# Ranking minibinder variants against alpha-hemoglobin-stabilizing protein

Target, alpha-hemoglobin-stabilizing protein: MALLPTNKDLISMGLKEFNVLLNQQVFSDPLLSQEAMQTVLDDWVNLYVNYYRQQMTGEQQELDKALEELRLELNGLAKPFLNKYSVFLKSREHPDHQLPSS

Starting minibinder: SPRERAEALARLVGEILARRREAIVREAFAETPDPEEARRYAERKIREYNRLFLALAGPQLRRLEREAQ

Backbone model:
Amino acid sequence: MALLPTNKDLISMGLKEFNVLLNQQVFSDPLLSQEAMQTVLDDWVNLYVNYYRQQMTGEQQELDKALEELRLELNGLAKPFLNKYSVFLKSREHPDHQLPSS
Amino acid sequence: SPRERAEALARLVGEILARRREAIVREAFAETPDPEEARRYAERKIREYNRLFLALAGPQLRRLEREAQ
């Protein structure tokens, strides 16, 4: 049985799934720079926005508002993840953190 | 429909991967003078990008494909 989601339901689904996937990521080999990881997340946000745009209904103004909300919220989830990744990258560059007081 | 959504997502994933591959190659050859070194660097970056991007997109694709059946 299928229920058609509203535009708000689609935003909520997208945010929940995005957040879960981000929280499940295990940082391995740091082949990607901070900038490259930002690019991955930007591409993922664009994927979600374009994918959910194709499923949303309503007048153009309502669609534009819903998509802007989705993009804003997804970027809001990505920012803490990028901060966590930045900390991870620094720990890999300085595995021995016993530096003179500086 | 679920099937149409799954096909749309797969198309979007393919388009994004293709565009990023092109950008990575372009950047690698712009930054690395030796063509063979540039190619190897690009291949490594593309592999890692694809791995990360599909780690984020793969579960969504599989879920939608199951819903389409």

All structures and binding outcomes described here were computational predictions, and none was measured in the laboratory.

1. The mutation L9→F, in the binder's first helix, was predicted to stabilize the complex greatly relative to the starting design. Leucine had rested against target L47 and Y51, and phenylalanine kept the same partners. The gain therefore probably came from a better fit, with a broad, flat ring covering this hydrophobic patch more fully than leucine could. This design became the incumbent, the best so far and the basis for further mutation.

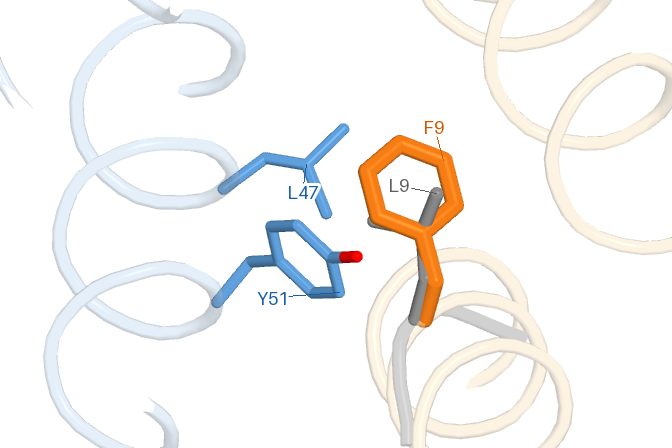
Binder L9→F beside target L47 and Y51, with the old side chain in gray, the new one in orange and the target's residues in blue. Dashes in these pictures mark polar contacts in a single prediction; the text follows the consensus of the predictions, so the two can differ.

2. With Y49→P in the binder's second helix, the design ranked far worse than the incumbent. The tyrosine had lain against target V40 and hydrogen bonded to target D43, whereas the proline variant could not be placed reliably on the target. Proline offers neither an aromatic ring nor a hydroxyl, and it lacks the backbone NH that a helix uses for hydrogen bonding, so lost contacts and a distorted helix may both have contributed.

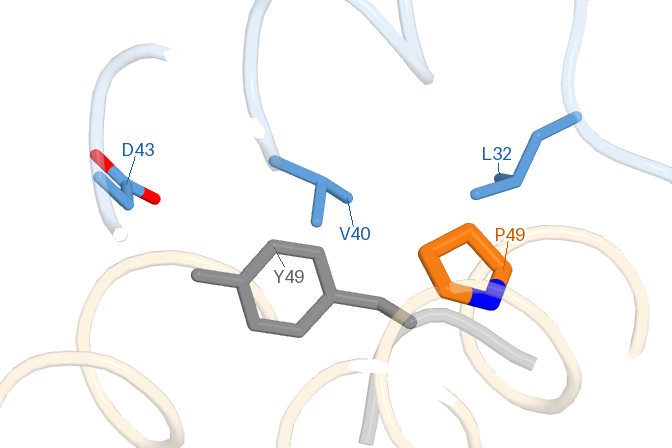
Binder Y49→P, with the variant overlaid on the earlier design's pose, near target L32, V40 and D43.

3. A8→M, in the first helix, left the ranking essentially unchanged. Alanine had only grazed target Q54, and the longer methionine settled against it. Elsewhere, binder Q60 gained a hydrogen bond to target Y48, while binder L64 lost contact with target Y51. These changes may have offset one another, or contact with a polar glutamine may have been worth little. The incumbent kept A8.

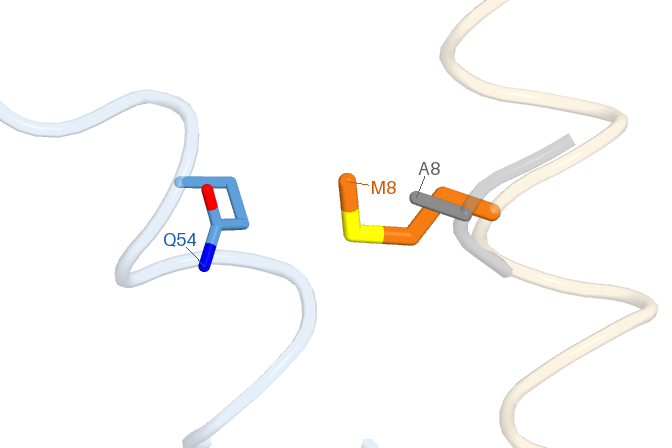
Binder A8→M next to target Q54.

4. Y49→M was predicted to destabilize the complex severely and was dropped. Where the binder's tyrosine had met target V40 and hydrogen bonded to target D43, methionine yielded no dependable binding arrangement. Methionine is comfortable in helices, so backbone distortion alone was unlikely to explain the sensitivity of this position. The tyrosine's ring, its hydroxyl or both appeared to matter.

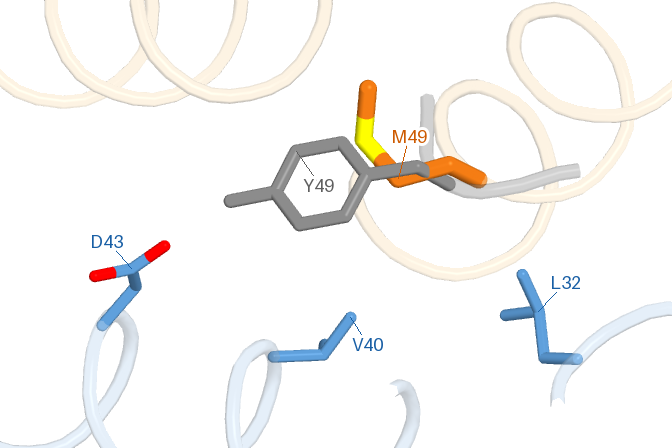
Binder Y49→M with target L32, V40 and D43.

5. The design carrying E48→Y in the second helix ranked worse, and the incumbent stood. Glutamate had only brushed target P30 and L32. The new tyrosine lay along target loop residues D29, L31 and L32 and hydrogen bonded to the backbone of D29. Binder K45 also reached target L31 and binder Q60 reached target Y51, but binder L12 parted from target Y51 and binder L52 from target L32. Those hydrophobic losses may have outweighed the additions, although the contacts gave no clear explanation.

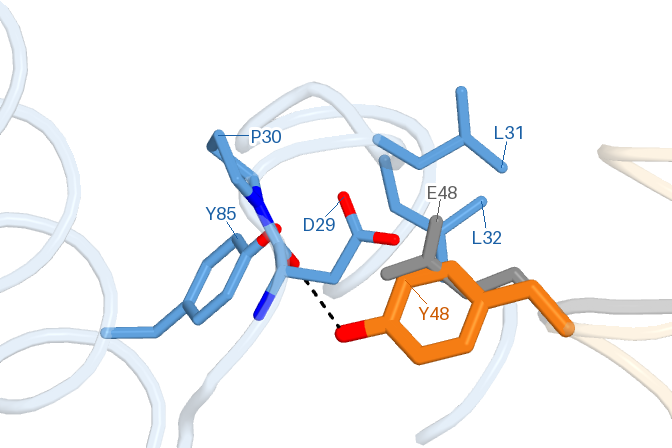
Binder E48→Y alongside target D29, P30, L31 and L32.

6. L56→Y, also in the second helix, was predicted to destabilize the complex. Leucine had sat against target W44, and tyrosine preserved that contact while extending to target L21. The added contact did not account for the decline. One possibility was that a rigid ring with a polar tip suited this hydrophobic surface less well than leucine did. L56 was retained.

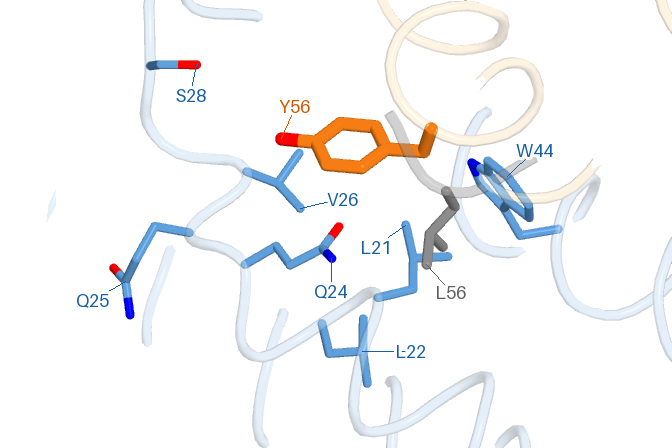
Binder L56→Y among target residues including L21, L22, Q25 and W44.

7. Combining E31→Q in the first helix with L56→Y gave a design that ranked worse than the incumbent. Binder position 31 made no lasting contact with the target as either glutamate or glutamine. This time binder Y56 touched target L21, W44 and Y48 and hydrogen bonded to the last of these, where leucine had touched only W44. Since L56→Y had also ranked worse alone, it was the likelier cause, and finding a partner for its hydroxyl did not rescue it. Neither mutation was kept.

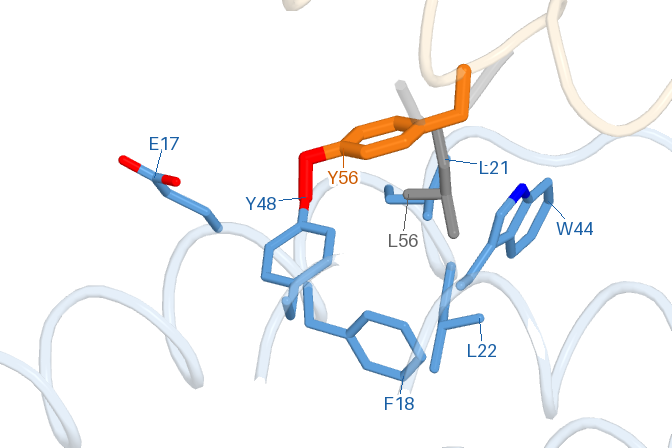
Binder L56→Y near target F18, L21, W44 and Y48.

8. A large destabilization was predicted for F9→V. The binder's phenylalanine had covered target L47 and Y51, and with valine the binder no longer adopted a trustworthy pose. Valine is much shorter, and its branch next to the backbone is unfavorable in helices. Together with the earlier comparison against leucine, this suggested that the patch called for a large, flat side chain. F9 stayed.

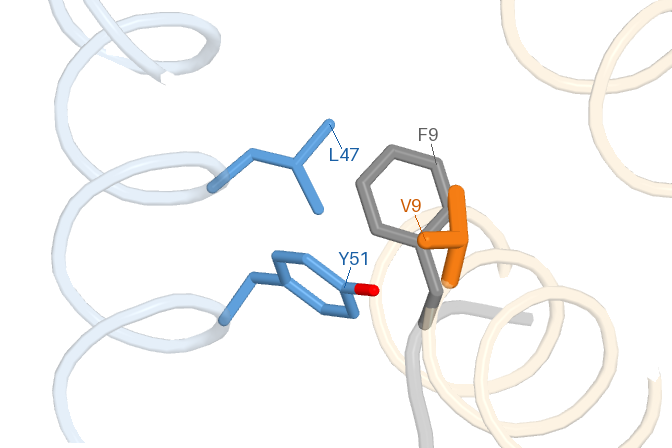
Binder F9→V facing target L47 and Y51.

9. F9→V together with L56→F ranked far worse, and both were discarded. In the incumbent, F9 had engaged target L47 and Y51, and L56 had engaged target W44, but the double mutant gave no credible placement from which to read contacts. Valine at position 9 had produced a similar outcome alone. The design therefore said little about phenylalanine at 56, except that it could not make up the loss.

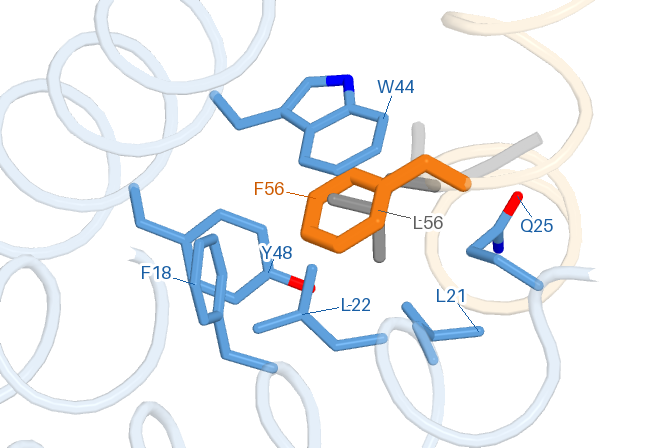
Binder L56→F, with the variant superimposed on the earlier design's pose, near target F18, L21, W44 and Y48.

10. F9→Y was predicted to destabilize the complex, though less severely than valine had. Tyrosine met target L47 and Y51, as phenylalanine did. Binder Q60 picked up target Y48, while binder R5 lost target Q55 and binder L12 lost target Y51. The only chemical addition was a hydroxyl, which may have been costly to shield from water or may have nudged neighboring side chains apart. The incumbent was unchanged.

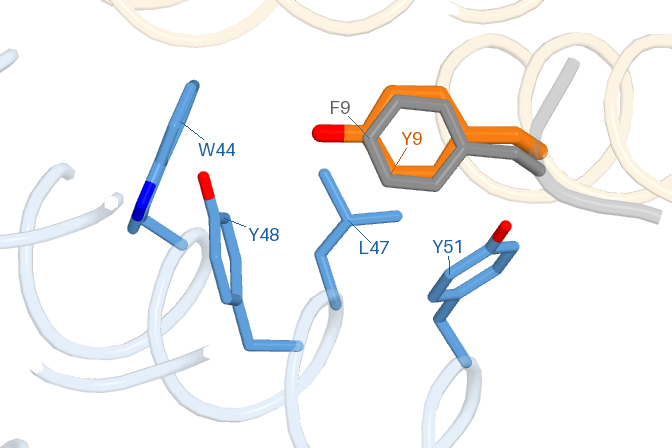
Binder F9→Y with target W44, L47, Y48 and Y51.

11. The first-helix mutation L12→M ranked worse and was not carried forward. Leucine had contacted target L47, N50 and Y51, and methionine held on to L47 and N50 but let go of Y51. New contacts from binder R5 to target Q54 and from binder Q60 to target Y48 did not compensate. Leucine's branched end probably filled this space better than a slender, flexible methionine, despite their similar size.

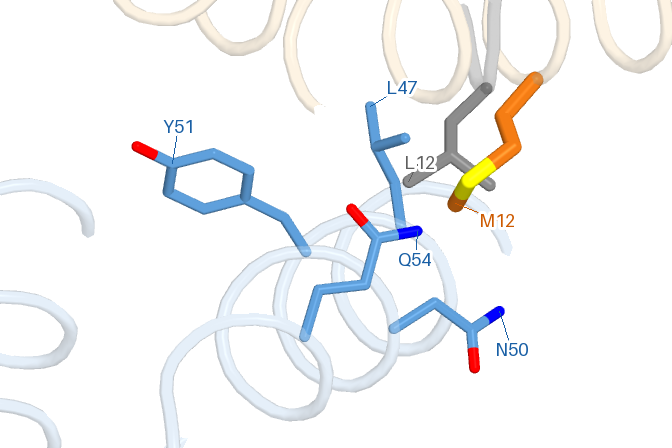
Binder L12→M beside target L47, N50, Y51 and Q54.

12. I16→N, one turn further along the first helix, was predicted to stabilize the complex. Isoleucine had touched target D43 and L47, whereas asparagine touched only D43, so the contacts alone did not explain the gain. A polar amide may have been a better neighbor for the charged aspartate than a hydrocarbon was, although no hydrogen bond between them was seen. The design, now carrying F9 and N16, became the incumbent.

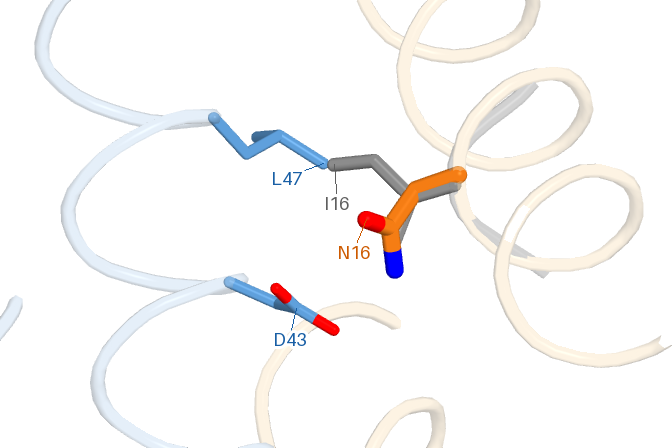
Binder I16→N next to target D43 and L47.

13. The pairing of A8→T in the first helix with E48→L in the second ranked far better. Alanine had scarcely reached target Q54, while threonine rested against both Q54 and Y51. At binder position 48, glutamate had contacted target L32, and leucine spanned L31 and L32, a plausible match of hydrophobic side chains. The binder also shifted on the target. Its F9 gained target Y48, its R11 hydrogen bonded to target Q54, and its Y41 met target L31, while its L12, L52 and L56 lost target L47, L32 and L21, respectively. Neither mutation was tested alone, so the gain could not be assigned to either. Both joined F9 and N16 in the new incumbent.

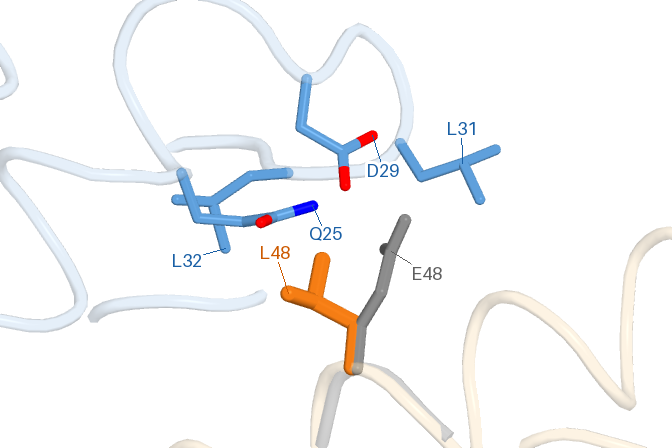
Binder E48→L, with the old binder overlaid on the new pose, near target Q25, D29, L31 and L32.

14. P59→W, in the second helix, was predicted to destabilize the complex greatly. Proline had nestled against target L10, M13, G14 and E17, but tryptophan lay on target V20 and L21 in an altered pose. Binder L52 gained target F27 and V40, and binder L56 regained target L21. Meanwhile binder T8, F9 and Y41 lost target Y51, Y48 and L31, respectively. Target G14, having no side chain, allowed a close approach that a bulky indole probably could not maintain. P59 was kept.

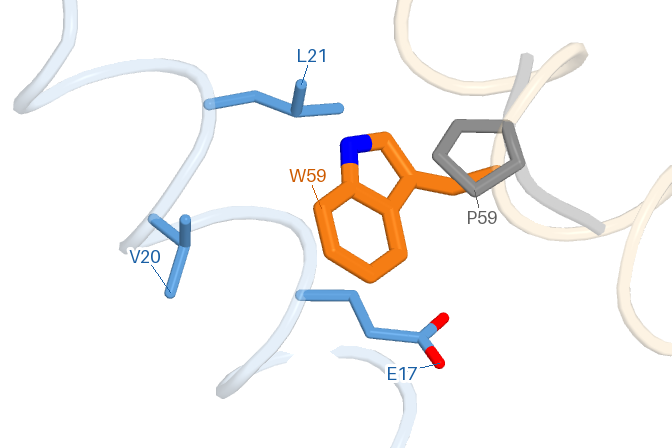
Binder P59→W, with the old binder superimposed on the new pose, beside target E17, V20 and L21.

15. The Y49→W design ranked far worse than the incumbent and was set aside. Tyrosine had pressed against target V40 and D43 and hydrogen bonded to the aspartate, while the tryptophan variant had no convincing docked position. Aromatic character was thus not enough. With proline, methionine and tryptophan all faring badly, the site seemed to depend on tyrosine's particular shape and the placement of its hydroxyl.

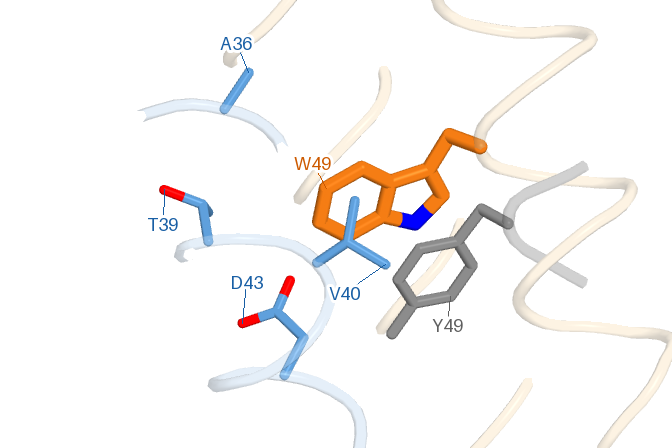
Binder Y49→W with target A36, T39, V40 and D43.

16. For F9→I combined with R11→Q, both in the first helix, the prediction was a large destabilization. Phenylalanine had contacted target L47, Y48 and Y51, of which isoleucine retained only Y51. Arginine's hydrogen bond to target Q54 disappeared, and glutamine found no consistent partner. As the pose moved, binder R5 exchanged target Q55 for a salt bridge with target E17, and binder L12 and L52 gained target L47 and M37. Binder T8 lost target Q54, and binder V13 lost target L47. The outcome fitted the earlier preference for a ring at position 9, but the two mutations' shares could not be separated. Neither was adopted.

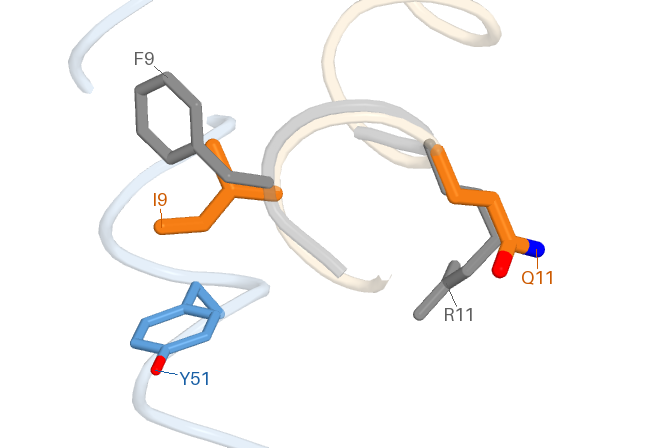
Binder F9→I and R11→Q, with the old binder overlaid on the new pose, shown with target Y51.

17. L12→P with P59→F ranked far worse, leaving the incumbent in place. Binder L12 had leaned on target N50 and Y51, and binder P59 on target L10, M13, G14 and E17. The variant's position on the target was too uncertain to interpret. A proline within the first helix could have disrupted it, and phenylalanine at 59 could have been too bulky, as suspected for tryptophan. Either or both may have been responsible.

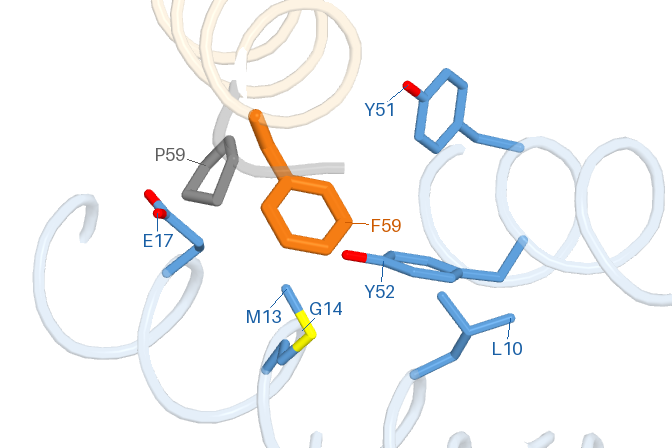
Binder P59→F near target residues including L10, M13, G14 and E17.

18. F9→Y combined with the second-helix mutation R63→A was predicted to destabilize the complex sharply. Tyrosine kept target L47 and Y51 but lost Y48, and alanine gave up arginine's contact with target L10. In the changed pose, binder T8, R11 and Y41 separated from target Y51, Q54 and L31, while binder L12, L52 and L56 picked up target L47, L32 and Q25, respectively. F9→Y alone had cost less, hinting that R63 contributed, but that test had used an earlier incumbent with a different pose. Both mutations were rejected.

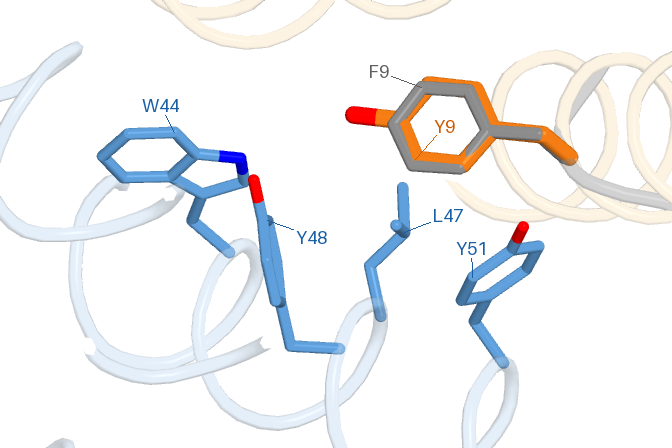
Binder F9→Y, with the old binder superimposed on the new pose, among target W44, L47, Y48 and Y51.

The best design overall was design 13, which carried A8→T, L9→F, I16→N and E48→L. It ranked far better than the start, and its interface was predicted with confidence.

Its sequence was: SPRERAETFARLVGENLARRREAIVREAFAETPDPEEARRYAERKIRLYNRLFLALAGPQLRRLEREAQ

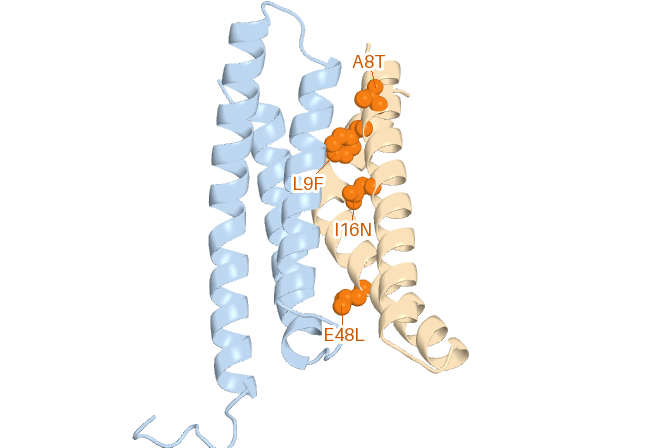
The whole final complex, with the target in pale blue, the binder in pale orange and the side chains that differ from the start as orange spheres.

Taken together, the predictions favored two specific aromatic residues on the binder. Phenylalanine at 9 covered target L47, Y48 and Y51, and it outranked leucine, valine and tyrosine. Tyrosine at 49 lay on target V40 and hydrogen bonded to target D43, and every replacement tried ranked far worse. Around them, leucine was preferred to methionine at 12, beside target N50 and Y51, and to tyrosine at 56, against target W44. Compact proline at 59 suited the surface around target G14 far better than tryptophan.

Near target D43, the predictions favored polar asparagine over isoleucine at binder position 16. Binder R19 and R20 formed salt bridges to the same aspartate, though neither was varied. Threonine at 8, against target Y51 and Q54, and leucine at 48, against target loop residues L31 and L32, were favored as a pair.

The predictions argued against shrinking the side chain at 9 or adding a hydroxyl to it, replacing Y49, and introducing tyrosine at 48 or 56 or a bulky ring at 59. Extra contacts alone were a poor guide, and a side chain's match in shape and polarity to its patch of the target appeared to count for more.